The target is small nuclear ribonucleoprotein E.

Target sequence: MLQSVLLLCFSLSAVLQNLIFRYLQNRSRIQVWLYEQVNMRIEGCIIGFDEYMNLVLDDAEEIHSKTKSRKQLGRIMLKGDNITLLQSVSN

Starting nanobody, numbered sequentially along its chain: QVQLVESGGGLVQAGGSLRLSCAASGFTSSNYTTHWYRQAPGKEREWVAAIFARSGNAHYADSVKGRFTISRDNAKNTVYLQMNSLKPEDTAVYYCNVLDIKSGSGFGHYWGQGTQVTVSS

Folding the sequences together gives this model.
Amino acid sequence: MLQSVLLLCFSLSAVLQNLIFRYLQNRSRIQVWLYEQVNMRIEGCIIGFDEYMNLVLDDAEEIHSKTKSRKQLGRIMLKGDNITLLQSVSN
Amino acid sequence: QVQLVESGGGLVQAGGSLRLSCAASGFTSSNYTTHWYRQAPGKEREWVAAIFARSGNAHYADSVKGRFTISRDNAKNTVYLQMNSLKPEDTAVYYCNVLDIKSGSGFGHYWGQGTQVTVSS
Repeated sequence: MLQSVLLLCFSLSAVLQNLIFRYLQNRSRIQVWLYEQVNMRIEGCIIGFDEYMNLVLDDAEEIHSKTKSRKQLGRIMLKGDNITLLQSVSN
Repeated sequence: QVQLVESGGGLVQAGGSLRLSCAASGFTSSNYTTHWYRQAPGKEREWVAAIFARSGNAHYADSVKGRFTISRDNAKNTVYLQMNSLKPEDTAVYYCNVLDIKSGSGFGHYWGQGTQVTVSS
């Protein structure tokens, strides 16, 4: 379950901080999964964050799960409370 | 509006040390992160280190870990980058950067003008 994975897998703050700094260091494009949002994801490059895991993404896109369409969002901020998963876009 | 002023750059021999400062004013929240980036001529900007304002937790790029130390003086609103065991590869313009996430949904992302660091062999 998403809640169990979040609680079980990690000391929340330390693991997330290290992961986000690795993405910053590598300039990785990431996908972001939002709490209770099954119909879309956000993809973008992290250009900043704070200790509450609020993220600023550049070149961000909204990806709709059903249509596979992409909507350009530009530079946005995501509230840390809504984030359930960060994943590198491996290509 | 937030203003960031870097200082402390200069010319130094390999193996030497410098301490950079990033003095900030105009913060509107305590919810912010200060970063150091650097950019050598003809190269992309590289993240170096970060420190959170409230916790003081610090993080470093692999290339500088063990040699650089980021720290913060809250009373002066100043972040420092102590650079030891400098190498010619550390030659770059060093920029400080602040992400200031405001209450509600707003945020500000600010850059300083940069300070040149040159490490000669």

All structures and binding outcomes here are computed, not measured by experiment.

Q: The binder's Thr33 hydrogen-bonds to the backbone of target Phe49, and its Phe52 lies against target Gln17, Phe21 and Phe49 through Glu51. Its His35 and Gly104 only graze the target. What does combining Thr33 to Glu, His35 to Thr, Phe52 to Ile and Gly104 to Asp do to affinity?

A: It lowers predicted affinity, so the starting nanobody remains the working design. No reliable binding pose emerges, and no single substitution can be blamed.

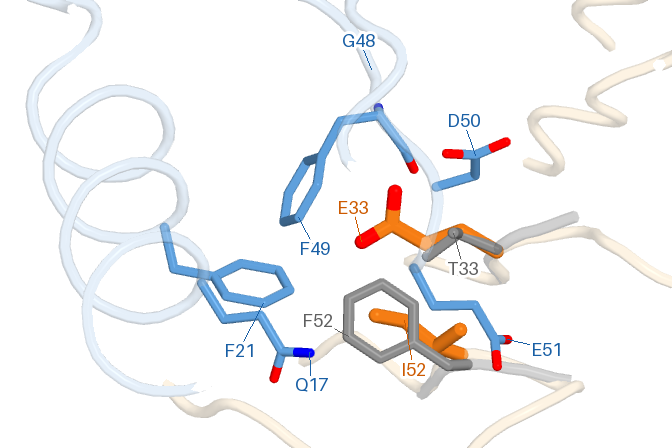
Phe52 to Ile and Thr33 to Glu, overlaid on the earlier pose near target Phe21 and Phe49, with old side chains gray, new ones orange and target residues blue. Throughout, dashed lines are the polar contacts of just the one model drawn; the description keeps to bonds found in a majority of the models.

Q: The binder's Arg54 makes a backbone hydrogen bond to target Glu51. Would ordering Arg54 to Thr give me a better binder?

A: No, a predicted equivalent, which is not kept. The bond survives, probably because it needs no particular side chain, while binder Ile101 loses contact with target Asp50.

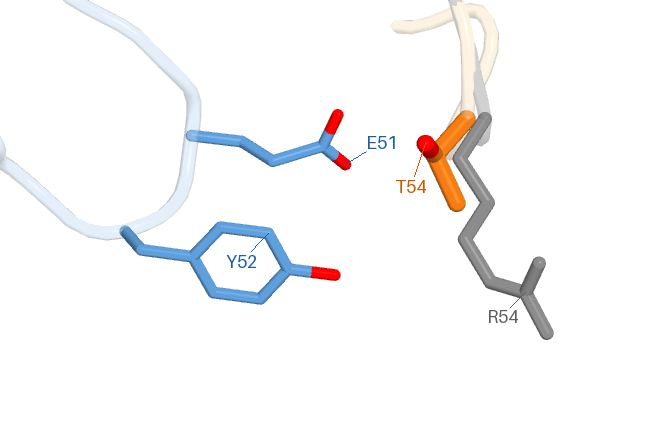
Arg54 to Thr, beside target Glu51 and Tyr52.

Q: What does Thr33 to Phe, replacing a hydrogen-bond partner of the target's Phe49 backbone, do to the strength of the complex?

A: It weakens the modelled complex, and the binder cannot be placed with confidence. The ring may be too bulky so near the target strand.

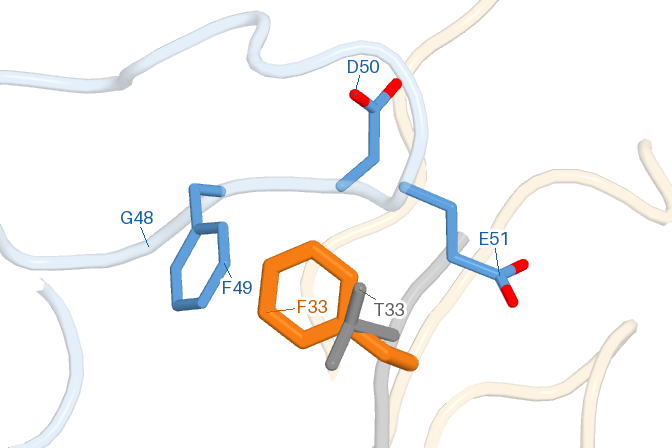
Thr33 to Phe, beside target Phe49 and Asp50.

Q: Could Arg54 to Phe, at the backbone link to target Glu51, cost the binder some grip?

A: No, the predicted grip tightens, and this becomes the working design. Phe54 keeps the bond and rests against target Glu51 and Tyr52, plausibly burying more surface. Binder His35 and Tyr37 gain hydrogen bonds to the target backbone at Phe49 and Ile47, respectively. Binder Thr33 loses its bond, and Ile101 leaves target Asn54 and Met77.

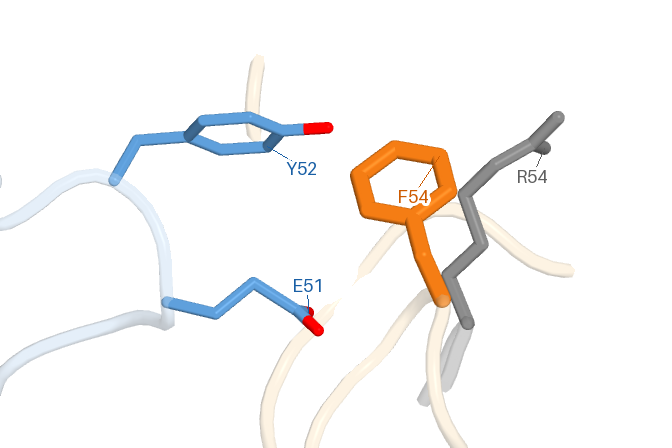
Arg54 to Phe, beside target Glu51 and Tyr52.

Q: In the binder, Phe54 meets target Glu51 and Tyr52; Leu99 covers target Gly48, Phe49 and Val56; Ile101 touches target Asp50 and Tyr52; and Gly106 brushes target Lys79. Is a design with Phe54 to Met, Leu99 to Asp, Ile101 to Val and Gly106 to Asn worth synthesizing for tighter binding?

A: No, it is predicted to bind far worse, without a dependable pose. Burying Asp99's charge on a nonpolar patch could be costly, though that substitution is not isolated.

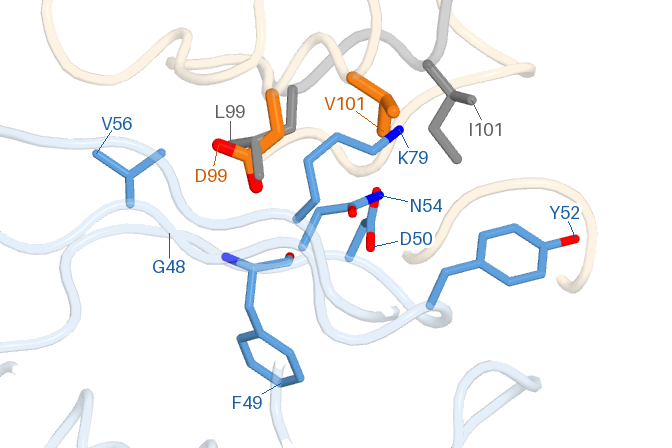
Leu99 to Asp and Ile101 to Val, overlaid on the earlier pose near target Phe49, Asp50 and Val56.

Q: The binder's Thr33 now rests against target Asp50. Can you tell me what Thr33 to Lys does to affinity?

A: It sharply lowers computed affinity and leaves the pose uncertain. Despite the nearby negative charge, lysine is probably too long to fit.

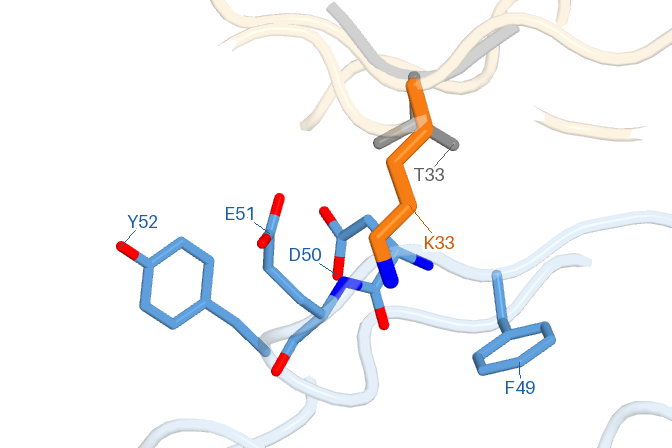
Thr33 to Lys, overlaid on the earlier pose near target Asp50 and Glu51.

Q: The binder's His35 contacts target Gly48 and Phe49, hydrogen-bonding to the latter's backbone. Would ordering His35 to Gln improve on the working design?

A: No, a far worse binder is predicted, with no clear docking arrangement. Glutamine can also donate hydrogen bonds, so the ring's shape may be what matters.

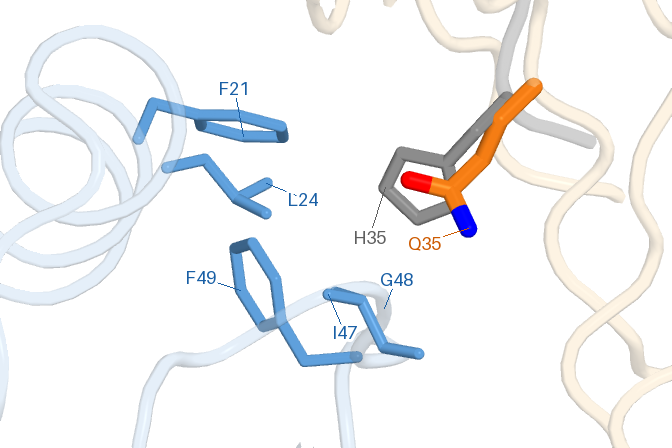
His35 to Gln, overlaid on the earlier pose near target Gly48 and Phe49.

Q: What does Phe54 to Trp, changing the ring that lies against target Glu51 and Tyr52, do to the strength of the complex?

A: It greatly weakens the modelled complex, and no trustworthy pose remains. This site accommodates arginine, threonine and phenylalanine, but a rigid double ring may be too wide.

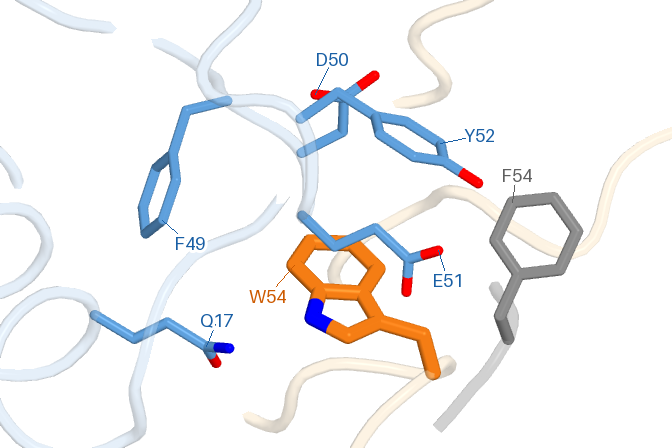
Phe54 to Trp, near target Glu51 and Tyr52.

Q: The binder's Leu99 sits on target Gly48, Phe49 and Val56. Could Leu99 to Tyr cost some grip?

A: Yes, the predicted grip loosens greatly. Tyr99 hydrogen-bonds to the target backbone at Ile47 and Gly48 and still touches Gly48 and Val56, but loses Phe49. The new bonds apparently cannot replace leucine's fit.

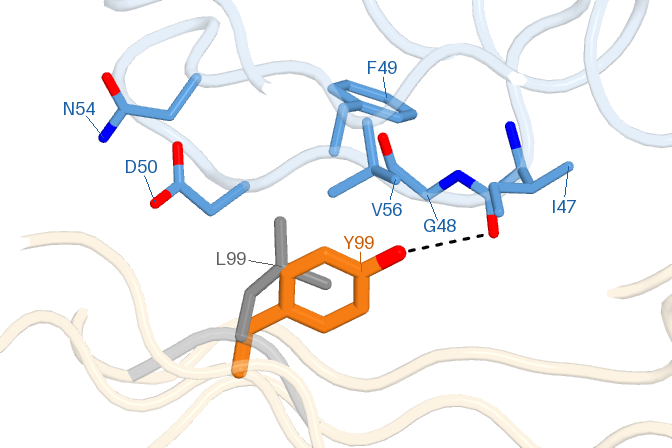
Leu99 to Tyr, among target Ile47, Gly48, Phe49 and Val56.

Q: The binder's Phe52 spans target Gln17, Phe21 and Phe49 through Glu51. Is Phe52 to Gly worth synthesizing for tighter binding?

A: No, expect far worse binding. The pose is unresolved, probably because glycine removes the ring bridging the target's helix and strand.

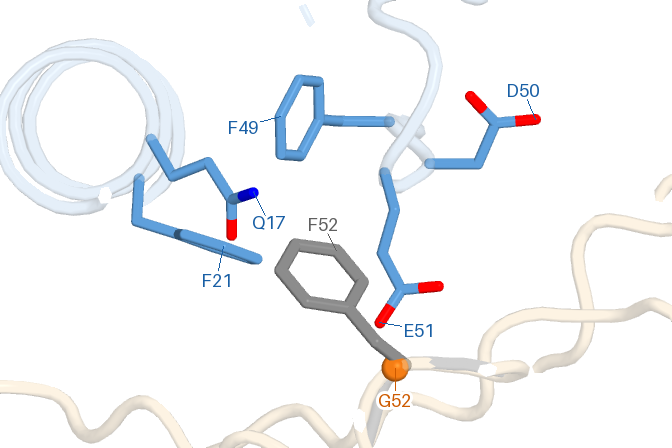
Phe52 to Gly, facing target Gln17, Phe21 and Phe49.

Q: The binder's Ser105 only skims target Lys79. What does Ser105 to Asp do to affinity?

A: It leaves predicted affinity about unchanged and is not kept. Asp105 makes no lasting target contact, perhaps staying in water instead of pairing with the lysine.

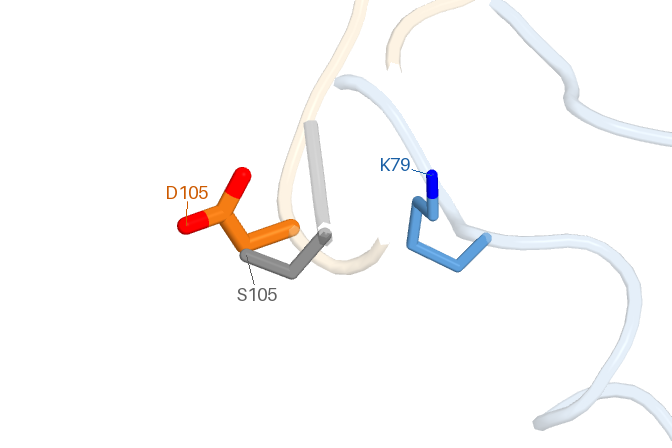
Ser105 to Asp, near target Lys79.

Q: Binder Leu99 covers target Gly48, Phe49 and Val56; binder Gly104 and Ser105 graze target Lys79; and binder His109 contacts target Ile47 and Val56. Would ordering Leu99 to Val, Gly104 to Asp, Ser105 to Thr and His109 to Ser together give me a better binder?

A: No, a worse one is predicted. Asp104 forms a salt bridge with target Lys79, but Val99 retains only target Gly48, Ser109 only target Val56, and Thr105 has no stable partner. Binder Phe107 also loses target Met77. The lost packing likely outweighs the new charge pair.

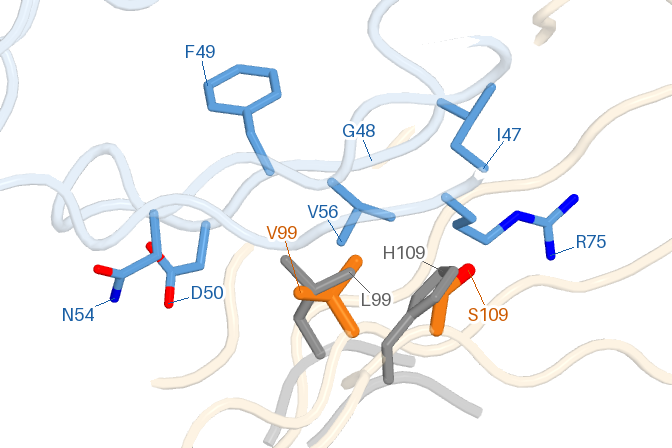
Leu99 to Val and His109 to Ser, near target Ile47, Gly48 and Val56.

Q: In the binder, Phe54 lies against target Glu51 and Tyr52, Asp100 has no consistent target partner, Ser105 brushes target Lys79, and His109 meets target Ile47 and Val56. What do Phe54 to Arg, Asp100 to Glu, Ser105 to Thr and His109 to Tyr together do to the complex?

A: They strengthen it in the prediction, and all enter the working design. Tyr109 lies against target Ile47 and Arg75, while Arg54 and Thr105 make only glancing contact and Glu100 none that persists. Binder Asn31 and Thr33 regain hydrogen bonds to target Asp50 and Phe49, as binder His35 and Tyr37 lose theirs. Tyrosine's broader ring may help, but the credit cannot be divided.

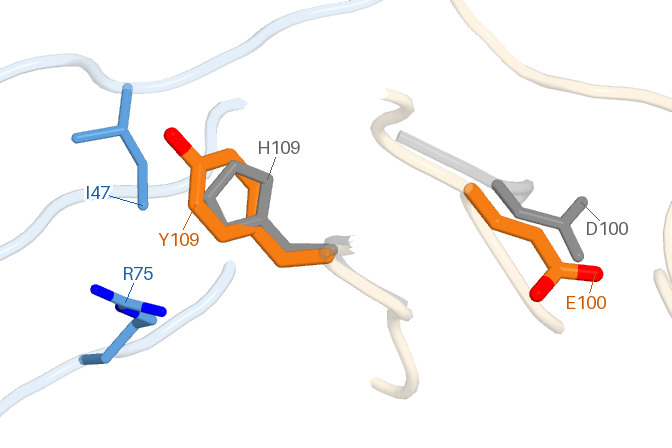
His109 to Tyr and Asp100 to Glu, with the old binder overlaid on the new pose near target Ile47 and Arg75.

Q: The binder's Ala50 touches target Phe21. Could Ala50 to Ser cost some grip?

A: Yes, the computed grip loosens, although binder Ser55 and Asp62 gain hydrogen bonds. Ser50 still touches target Phe21, but binder His35 no longer does. A hydroxyl probably suits that aromatic surface less well than a methyl.

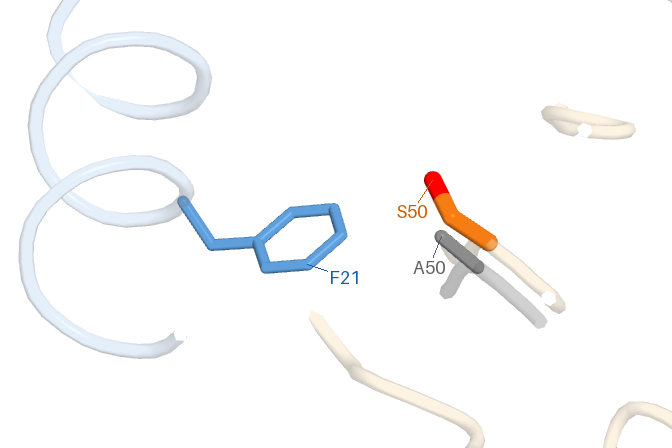
Ala50 to Ser, beside target Phe21.

Q: The binder's Thr33 again bonds to the target's Phe49 backbone. Is Thr33 to His worth synthesizing for tighter binding?

A: No, predicted binding is far worse. His33 leans on target Asp50 without the backbone bond, and binder Asn31 loses its bond to that aspartate. As with the other replacements here, crowding seems likely.

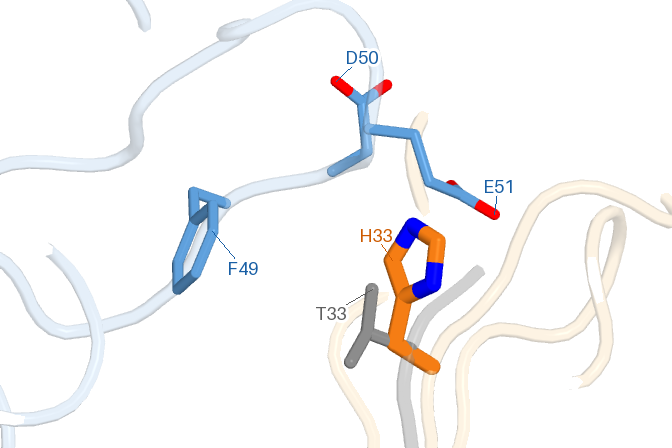
Thr33 to His, beside target Phe49 and Asp50.

Q: The binder's Tyr32 has no sustained contact with the target. Can you tell me what Tyr32 to Thr does to affinity?

A: It raises predicted affinity and joins the working design. Thr32 makes no lasting contact either. Elsewhere, binder Thr105 settles against target Lys79 and binder His35 leaves target Phe21. These contacts do not clearly explain the gain.

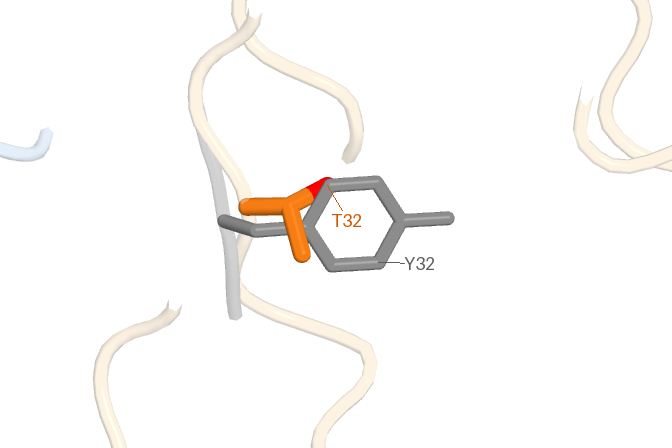
Tyr32 to Thr, with no target residue close enough to draw.

This design is the best overall, with a confidently modelled interface and far better predicted binding than the start. It carries Tyr32 to Thr, Asp100 to Glu, Ser105 to Thr and His109 to Tyr, with position 54 back to arginine.

Final sequence: QVQLVESGGGLVQAGGSLRLSCAASGFTSSNTTTHWYRQAPGKEREWVAAIFARSGNAHYADSVKGRFTISRDNAKNTVYLQMNSLKPEDTAVYYCNVLEIKSGTGFGYYWGQGTQVTVSS

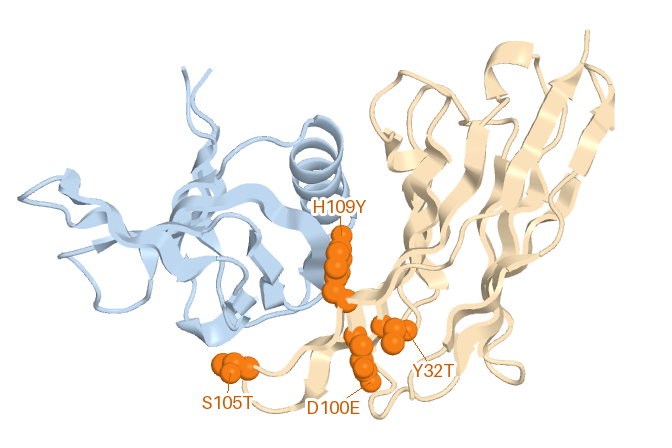
The final complex, with the target pale blue, the binder pale orange and side chains that differ from the start as orange spheres.

Against this target, the predictions favor closely fitted nonpolar side chains. Binder Trp47, a small Ala50 and an aromatic Phe52 gather around Phe21 on the target's helix, with Phe52 also reaching the neighboring strand. On the strands, the favored arrangement has leucine at binder position 99 over target Gly48, Phe49 and Val56, and binder Phe107 over target Val56 and Arg75 through Met77. Binder Tyr109 covers target Ile47 and Arg75, though it is tested only in combination.

For polar contacts, the predictions favor a compact threonine at binder position 33 and histidine at 35 near the target's Phe49 backbone, with binder Asn31 bonding to target Asp50. Just off the interface, they prefer threonine to tyrosine at binder position 32. Phenylalanine at 54 helps as a single substitution, although the best design does without it.

In the binder, they disfavor larger residues at 33, glutamine at 35, serine at 50, losing the ring at 52, tryptophan at 54 and tyrosine at 99. Above all, they warn against giving up close packing for an extra hydrogen bond or salt bridge.